Client: The target is a DUF3572 domain-containing protein from Alphaproteobacteria, possibly just one domain of it: MTRSVETPPGGAAHGLAIQGLSFIAEDMDRLGQFLALSGFGPAELRARAGDPAFLGGVLDFLLSDEALVVAFADWAAVDPASVLALRQKLPGGSIE

The starting binder is a nanobody, numbered sequentially along its chain: EVQLVESGGGLVQAGGSLRLSCVASGITVSKATIAWYRQPPGNERDWVATIDRVLGVEADSVKGRFTVSRDNAKNTLYLQMNSLEPEDTATYYCWDDNNEIWGQGTLVTVSS

In silico complex, binder last:
């Protein structure tokens, strides 16, 4: 069996963050909270979705509330612990 | 076994277009989170685009010139590349987030 010979830098992190944005966008209350905290308007979300630093902010929002990040992880079928780990692969991580 | 097979690369003049394909087996593309990355010569792999069940997002670096899409009947992911520039020269890879699997890559060379 040939396994992957390299771990891609942030390979899963962009995808997880996009799923995070999808999760937020599907619920008007989550979307409203995200827009309020980020200070962005709805059009700015679309324009910024291609920016890895913005995507890091999406995961930061989800991680700010334990219930929220658990709900997201269930929605995405991922381990909640991996959300924090992958956040570190996007710009603005590893501040400590 | 999950496999991703890229195709559609080649030599193209600046300003031209190409469409890359990523044929998946062992997963259902309509339910997956799959991305395109590219590796310019001598550089690390850069994120290009991601598609999940809800959204398709292209990185700012490709400035609306590239579009990610899929054909669920063919279980295939596409990357439409327009207005190609020499800086787009790279090997393009398909990446499946859930299984952490790369395809073999397809080379795109953009000449001036």
């Amino acid at each position: 069996m040939t396994r992957s010979v390299e771990t891609p830098p942030g390979g899963a992190a962009h995808g997880l963050a996009i799923q995070g944005l999808s999760f937020i966008a599907e619920d008007m209350d989550r979307l409203g909270q995200f827009l309020a905290l980020s200070g962005f308007g709805p059009a700015e979300l679309r324009a910024r979705a291609g920016d890895p630093a913005f995507l890091g902010g999406v995961l930061d929002f989800l991680l700010s509330d334990e219930a929220l990040v658990v709900a997201f992880a269930d929605w995405a079928a991922v381990d909640p612990a991996s959300v924090l780990a992958l956040r570190q692969k996007l710009p603005g991580g590893s501040i400590e | 076994e999950v496999q991703l097979v890229e195709s559609g690369g080649g030599l193209v003049q600046a300003g031209g277009s190409l469409r890359l394909s990523c044929v998946a087996s062992g997963i259902t593309v309509s339910k997956a989170t799959i991305a395109w990355y590219r590796q310019p010569p001598g550089n690390e792999r850069d994120w290009v685009a991601t598609i999940d069940r809800v959204l398709g997002v292209e990185a700012d670096s490709v400035k609306g010139r590239f579009t990610v899409s899929r054909d669920n009947a063919k279980n295939t992911l596409y990357l439409q590349m327009n207005s190609l520039e020499p800086e787009d020269t790279a090997t393009y890879y398909c990446w499946d987030d859930n299984n952490e699997i790369w395809g073999q890559g397809t080379l795109v060379t953009v000449s001036s």

Consultant: All the structures and binding outcomes here are computed predictions, not measurements.

Client: The first trial is V54T+V57L, in the binder's CDR2. V54 rests against target S22 and E26, and V57 against target I18 and A49. Is this predicted to weaken or strengthen the grip?

Consultant: It weakens the predicted grip greatly, so the starting design remains the incumbent. No reliable binding pose emerges. Threonine adds polarity and leucine moves the side chain's branch point outward, and either could spoil the fit.

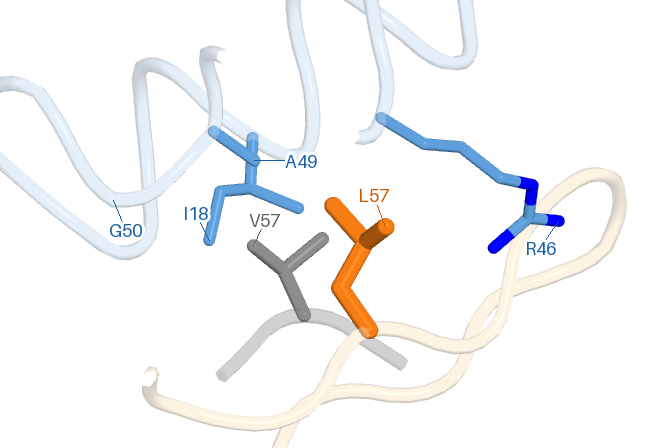
V57L beside target I18, R46, A49 and G50, with the old side chain gray, the new one orange and target residues blue. Here and below, any dashes link polar atoms that lie close in one sampled model; some don't hold up in repeat predictions, and the text doesn't count them.

Client: Next is R53D+V57L. Binder R53, also in CDR2, only grazes target W75, while V57 lies on target I18 and A49. Does the modelled interaction weaken?

Consultant: Yes, and the incumbent stays. Again the pose is uncertain. Aspartate might be repelled by nearby target E26. V57L is common to both trials, which makes it suspect, but neither isolates it.

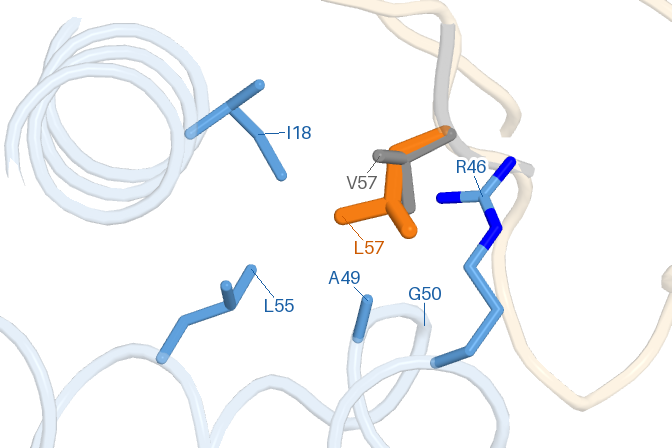
V57L near target I18, R46 and A49, with the variant overlaid on the earlier design's pose.

Client: In CDR3, D97 brushes target G11, A12, G15 and L16. For predicted binding, is D97Q an improvement or a regression?

Consultant: An improvement, and it becomes the incumbent. Q97 hydrogen-bonds to the backbone of target A12 and lies against G15. Binder T33 and N98 gain hydrogen bonds to target Q19, and binder W95 settles on A12. A longer, neutral amide probably suits this uncharged stretch of helix better than a carboxylate, which cannot donate to a backbone carbonyl.

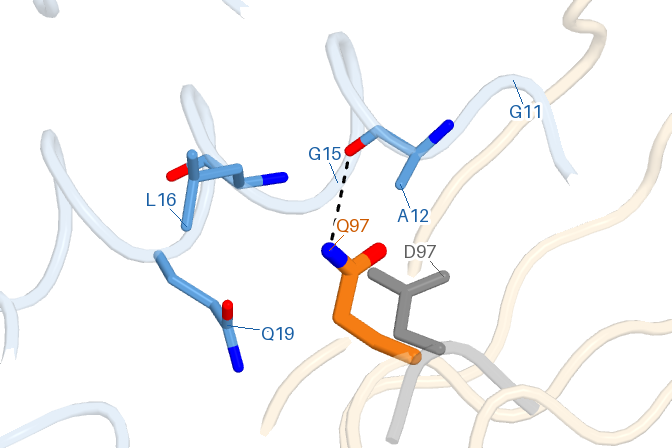
D97Q with target G11, A12, G15, L16 and Q19.

Client: Binder D52 hydrogen-bonds to target S22, and the backbone of binder G56 to target R46. Does D52N+G56R loosen or tighten the computed grip?

Consultant: It loosens it sharply, and the incumbent holds. N52 keeps the S22 bond, but R56 hardly reaches R46. Binder Q97 trades its A12 bond for bonds to target Q19 and the L16 backbone, and binder N98 loses Q19. Removing an acid and adding a base near a target arginine may be unfavorable, though the mutations cannot be judged separately.

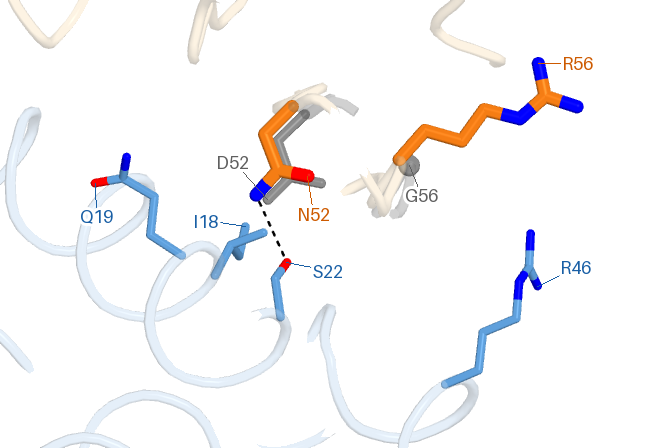
D52N+G56R with target I18, Q19, S22 and R46.

Client: D52E+Q97Y changes the binder's hydrogen-bond partners for target S22 and the A12 backbone; Q97 also lies on target G15. Is the interaction expected to weaken?

Consultant: Yes, severely, so neither mutation is kept. The variant has no dependable pose. Both replacements are larger, so crowding against the target helix is plausible at either site.

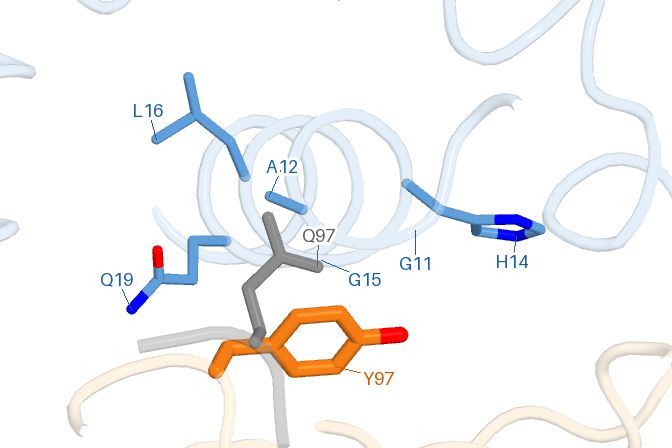
Q97Y near target A12, G15, L16 and Q19.

Client: Binder A59, in CDR2, skims target G50, and W95, in CDR3, rests on target A12. Is A59I+W95G a predicted gain or loss against the incumbent?

Consultant: A loss, and it is dropped. I59 still only skims G50, G95 makes no lasting contact, and the pose shifts. Binder W47 loses target G50, N98 loses target Q19, and W102 loses target P8. The missing tryptophan ring may have braced the interface, although A59I could contribute.

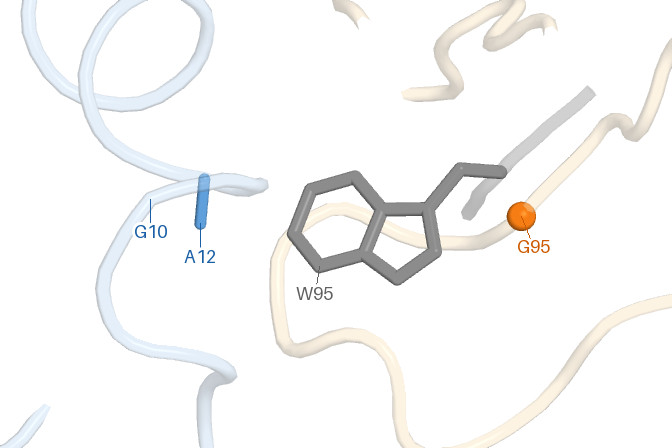
W95G beside target G10 and A12.

Client: In the incumbent, binder R53 forms a salt bridge with target E26, and binder L55 touches target L21. What does R53Y+L55F do to the predicted grip?

Consultant: It strengthens it, and both mutations carry forward. Y53 hydrogen-bonds to target E26 and packs against it and W75. F55 spreads across target L21, S22, A25 and R46. The rings appear to cover enough extra surface to outweigh the lost salt bridge, though this trial cannot divide the credit.

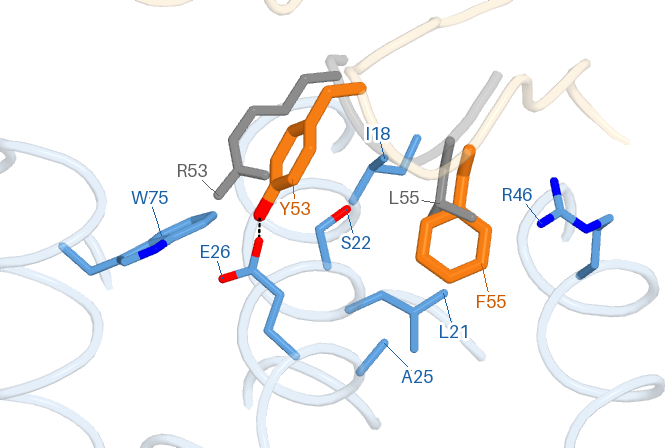
R53Y+L55F with target L21, S22, A25, E26, R46 and W75.

Client: Binder A59 makes only glancing contact with target G50. Does A59H weaken the modelled interaction?

Consultant: No, it tightens, giving a new incumbent. H59 reaches target P52 in the same loop. A flat ring often packs well against proline, which probably supplies a contact that alanine is too short to make.

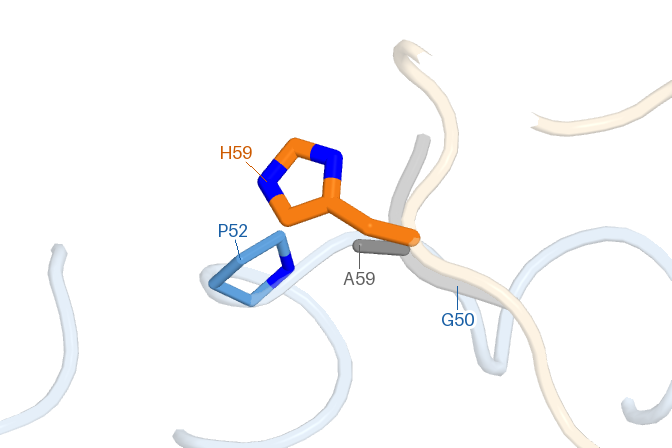
A59H with target G50 and P52.

Client: Binder D52 bonds to target S22, while Y53 bonds to target E26 and packs against S22, E26 and W75. Is D52T+Y53M a step forward or back in predicted binding?

Consultant: A long step back, leaving the incumbent in place. T52 touches target I18 instead of bonding to S22, and M53 finds no stable partner. Binder W47 and H59 lose target G50 and P52, and Q97 again swaps target A12 for L16 and Q19. Losing the polar anchors on S22 and E26 together may let the binder slip.

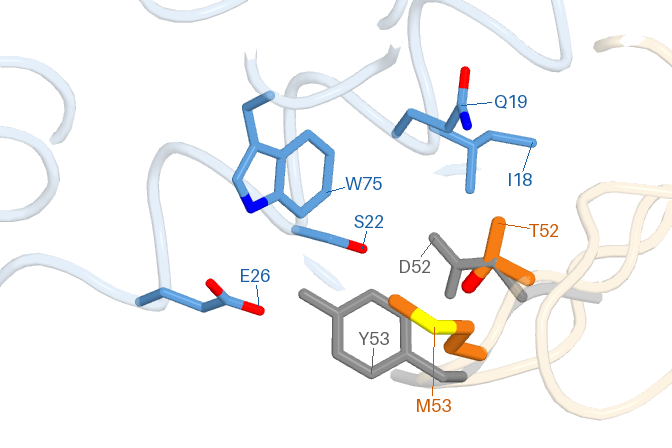
D52T+Y53M with target I18, S22, E26 and W75.

Client: In CDR2, T50 sits on target I18 and H59 on target P52. Is T50M+H59S expected to weaken or strengthen the hold?

Consultant: To weaken it greatly, so it is set aside. M50 touches target H14, G15 and I18, but S59 merely grazes target G50. Binder W47 loses target I18, and F55 loses target R46. Serine gives up the proline contact, and methionine may crowd its neighbors despite touching more of the target.

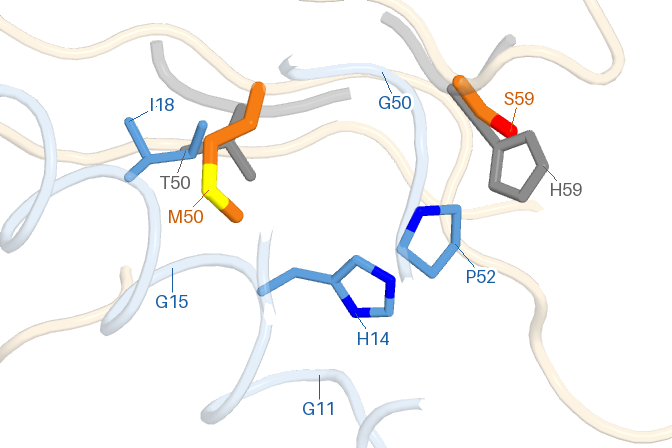
T50M+H59S with target H14, G15, I18, G50 and P52.

Client: In CDR1, T33 packs against target Q19 and hydrogen-bonds to it. Does T33E weaken the computed interaction?

Consultant: Yes, by a wide margin, and T33 stays. E33 still touches target G15 and Q19 and bonds to the Q19 backbone, so the contacts alone don't explain the drop. One possible cost is burying a charge with no positive partner.

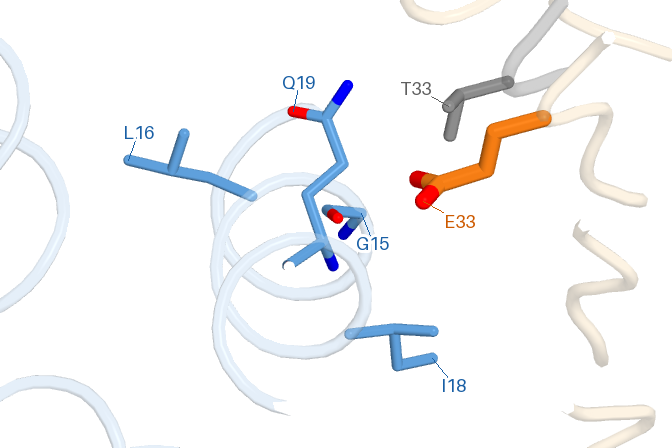
T33E with target G15, L16, I18 and Q19.

Client: Binder V57 packs on target I18 and A49. Is V57G a predicted improvement or regression?

Consultant: A large regression, so the incumbent stands. G57 scarcely touches target A49 and G50. Binder W47 loses target I18 and D60 loses its packing on target G50. New contacts from binder D52, V54 and F55 to target I18, R46 and L45, respectively, don't compensate. Glycine probably leaves a hydrophobic gap and loosens CDR2.

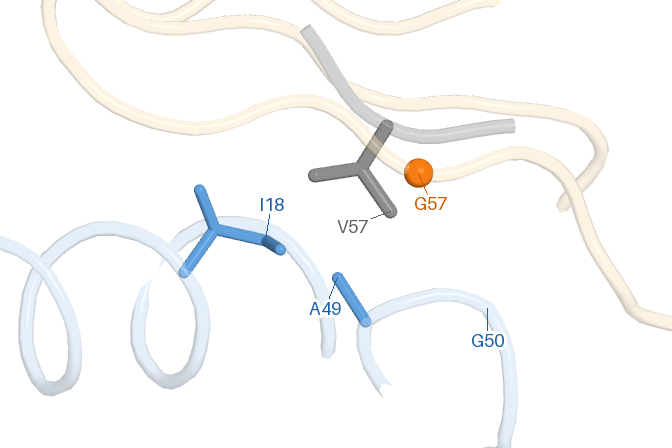
V57G with target I18, A49 and G50.

Client: And does V57I, on that same target patch of I18 and A49, weaken or strengthen the modelled grip?

Consultant: Neither, it is essentially unchanged, and the incumbent keeps valine. I57 retains both contacts and adds target R46. Like valine, isoleucine branches close to the backbone, which may preserve the fit. Leucine lacks that shape, but it appears only alongside other mutations.

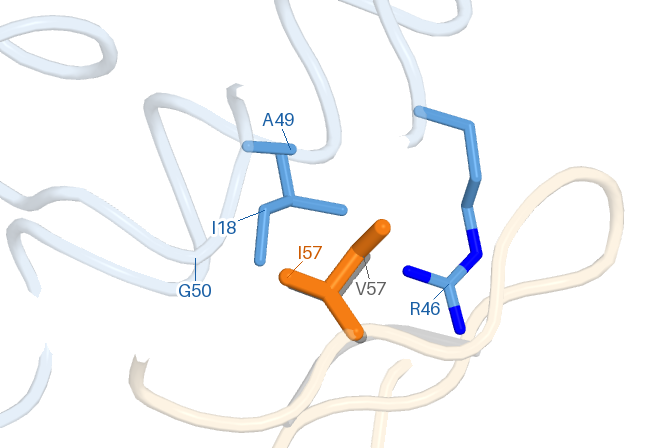
V57I with target I18, R46, A49 and G50.

Client: T33D replaces the binder threonine that packs on and bonds to target Q19. Is the predicted interaction weaker?

Consultant: Yes, much weaker, and the mutation is discarded. No convincing pose is found. With both a short and a long acid faring badly here, negative charge looks a likelier cause than length alone.

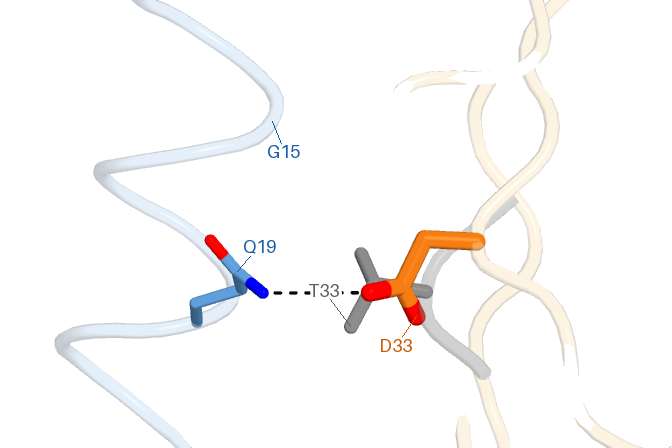
T33D near target G15 and Q19.

Client: Next is T33E+F55G. Binder T33 holds target Q19, and F55 covers target L21, S22, A25 and R46. Better or worse than the incumbent in predicted binding?

Consultant: Far worse, so nothing changes. The binder has no trustworthy placement. T33E is already costly alone, so the effect of removing the ring cannot be read separately.

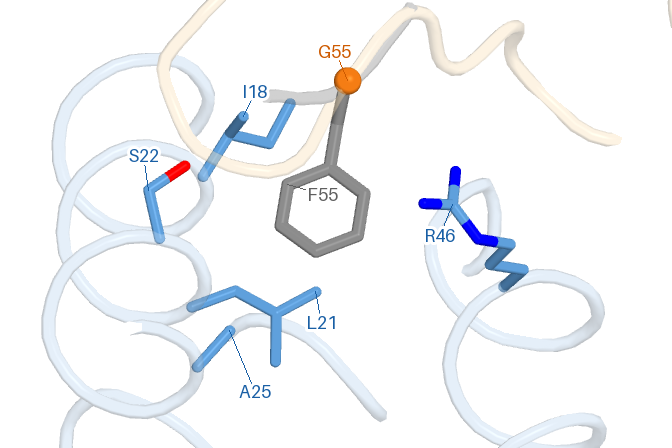
F55G near target L21, S22, A25 and R46, with the variant overlaid on the earlier design's pose.

Client: F55L alone restores the original leucine where the ring meets target L21, S22, A25 and R46. Does the computed grip weaken or strengthen?

Consultant: It weakens, and F55 is retained. Binder L55 reaches only target L21. This isolates a benefit of phenylalanine, probably from its broader face, and suggests it contributes to the gain with R53Y+L55F.

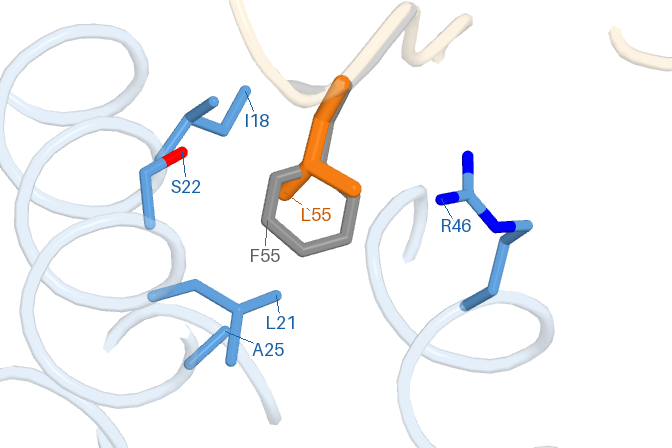
F55L with target L21, S22, A25 and R46.

Client: In the incumbent, neither I34 in CDR1 nor G56 in CDR2 keeps steady contact with the target. Does I34L+G56A weaken the predicted interaction?

Consultant: No, it tightens, and this becomes the incumbent. Neither new residue steadily touches the target, so contacts offer no explanation. Alanine might stiffen CDR2, or leucine might adjust the nanobody's core packing, but neither is tested alone.

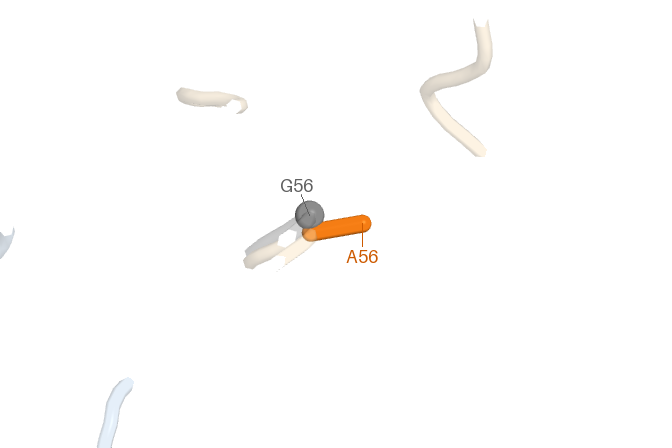
G56A, with no target residue close enough to be drawn.

Client: Which design is best overall?

Consultant: That last incumbent, carrying I34L+R53Y+L55F+G56A+A59H+D97Q. It has a confidently modelled interface and is predicted to bind far better than the start: EVQLVESGGGLVQAGGSLRLSCVASGITVSKATLAWYRQPPGNERDWVATIDYVFAVEHDSVKGRFTVSRDNAKNTLYLQMNSLEPEDTATYYCWDQNNEIWGQGTLVTVSS

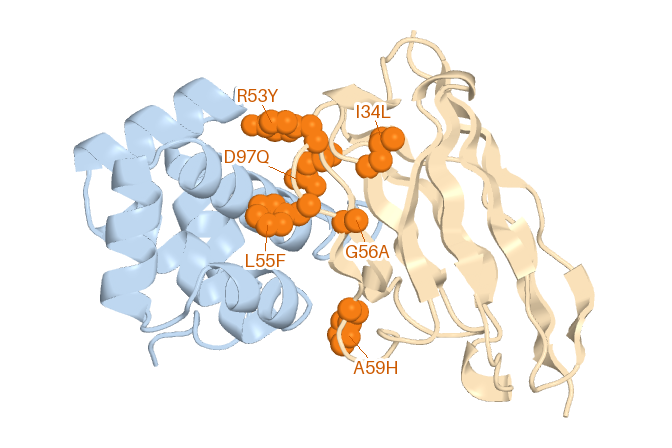
The whole final complex, with the target pale blue, the binder pale orange and side chains that differ from the start as orange spheres.

Client: What does this target want from a binder?

Consultant: The predictions favor matching polar and hydrophobic groups along the target helix from G11 to E26. Binder Q97 offers a neutral amide to the target A12 backbone, T33 and N98 offer uncharged hydrogen bonds to target Q19, and D52 bonds to target S22. Aromatic Y53 meets target E26 and W75, while F55 covers target L21, S22, A25 and R46. Around target I18, they favor compact binder T50 and valine or isoleucine at 57, and against target P52, a ring such as H59.

The framework contributes too, though it is never varied. Binder W47 packs on target H14, I18, G50, P52 and L55, and W102 on target P8. Binder Y37, D60 and K63 bond to the target backbone at G11, G50 and A47, respectively.

The predictions argue against acids at binder position 33, glycine at 57 and shrinking F55 to leucine. Replacing D52 or W95, enlarging T50 or Q97, and introducing L57 or R56 also fare badly, but only in paired mutations, so those cautions are less certain.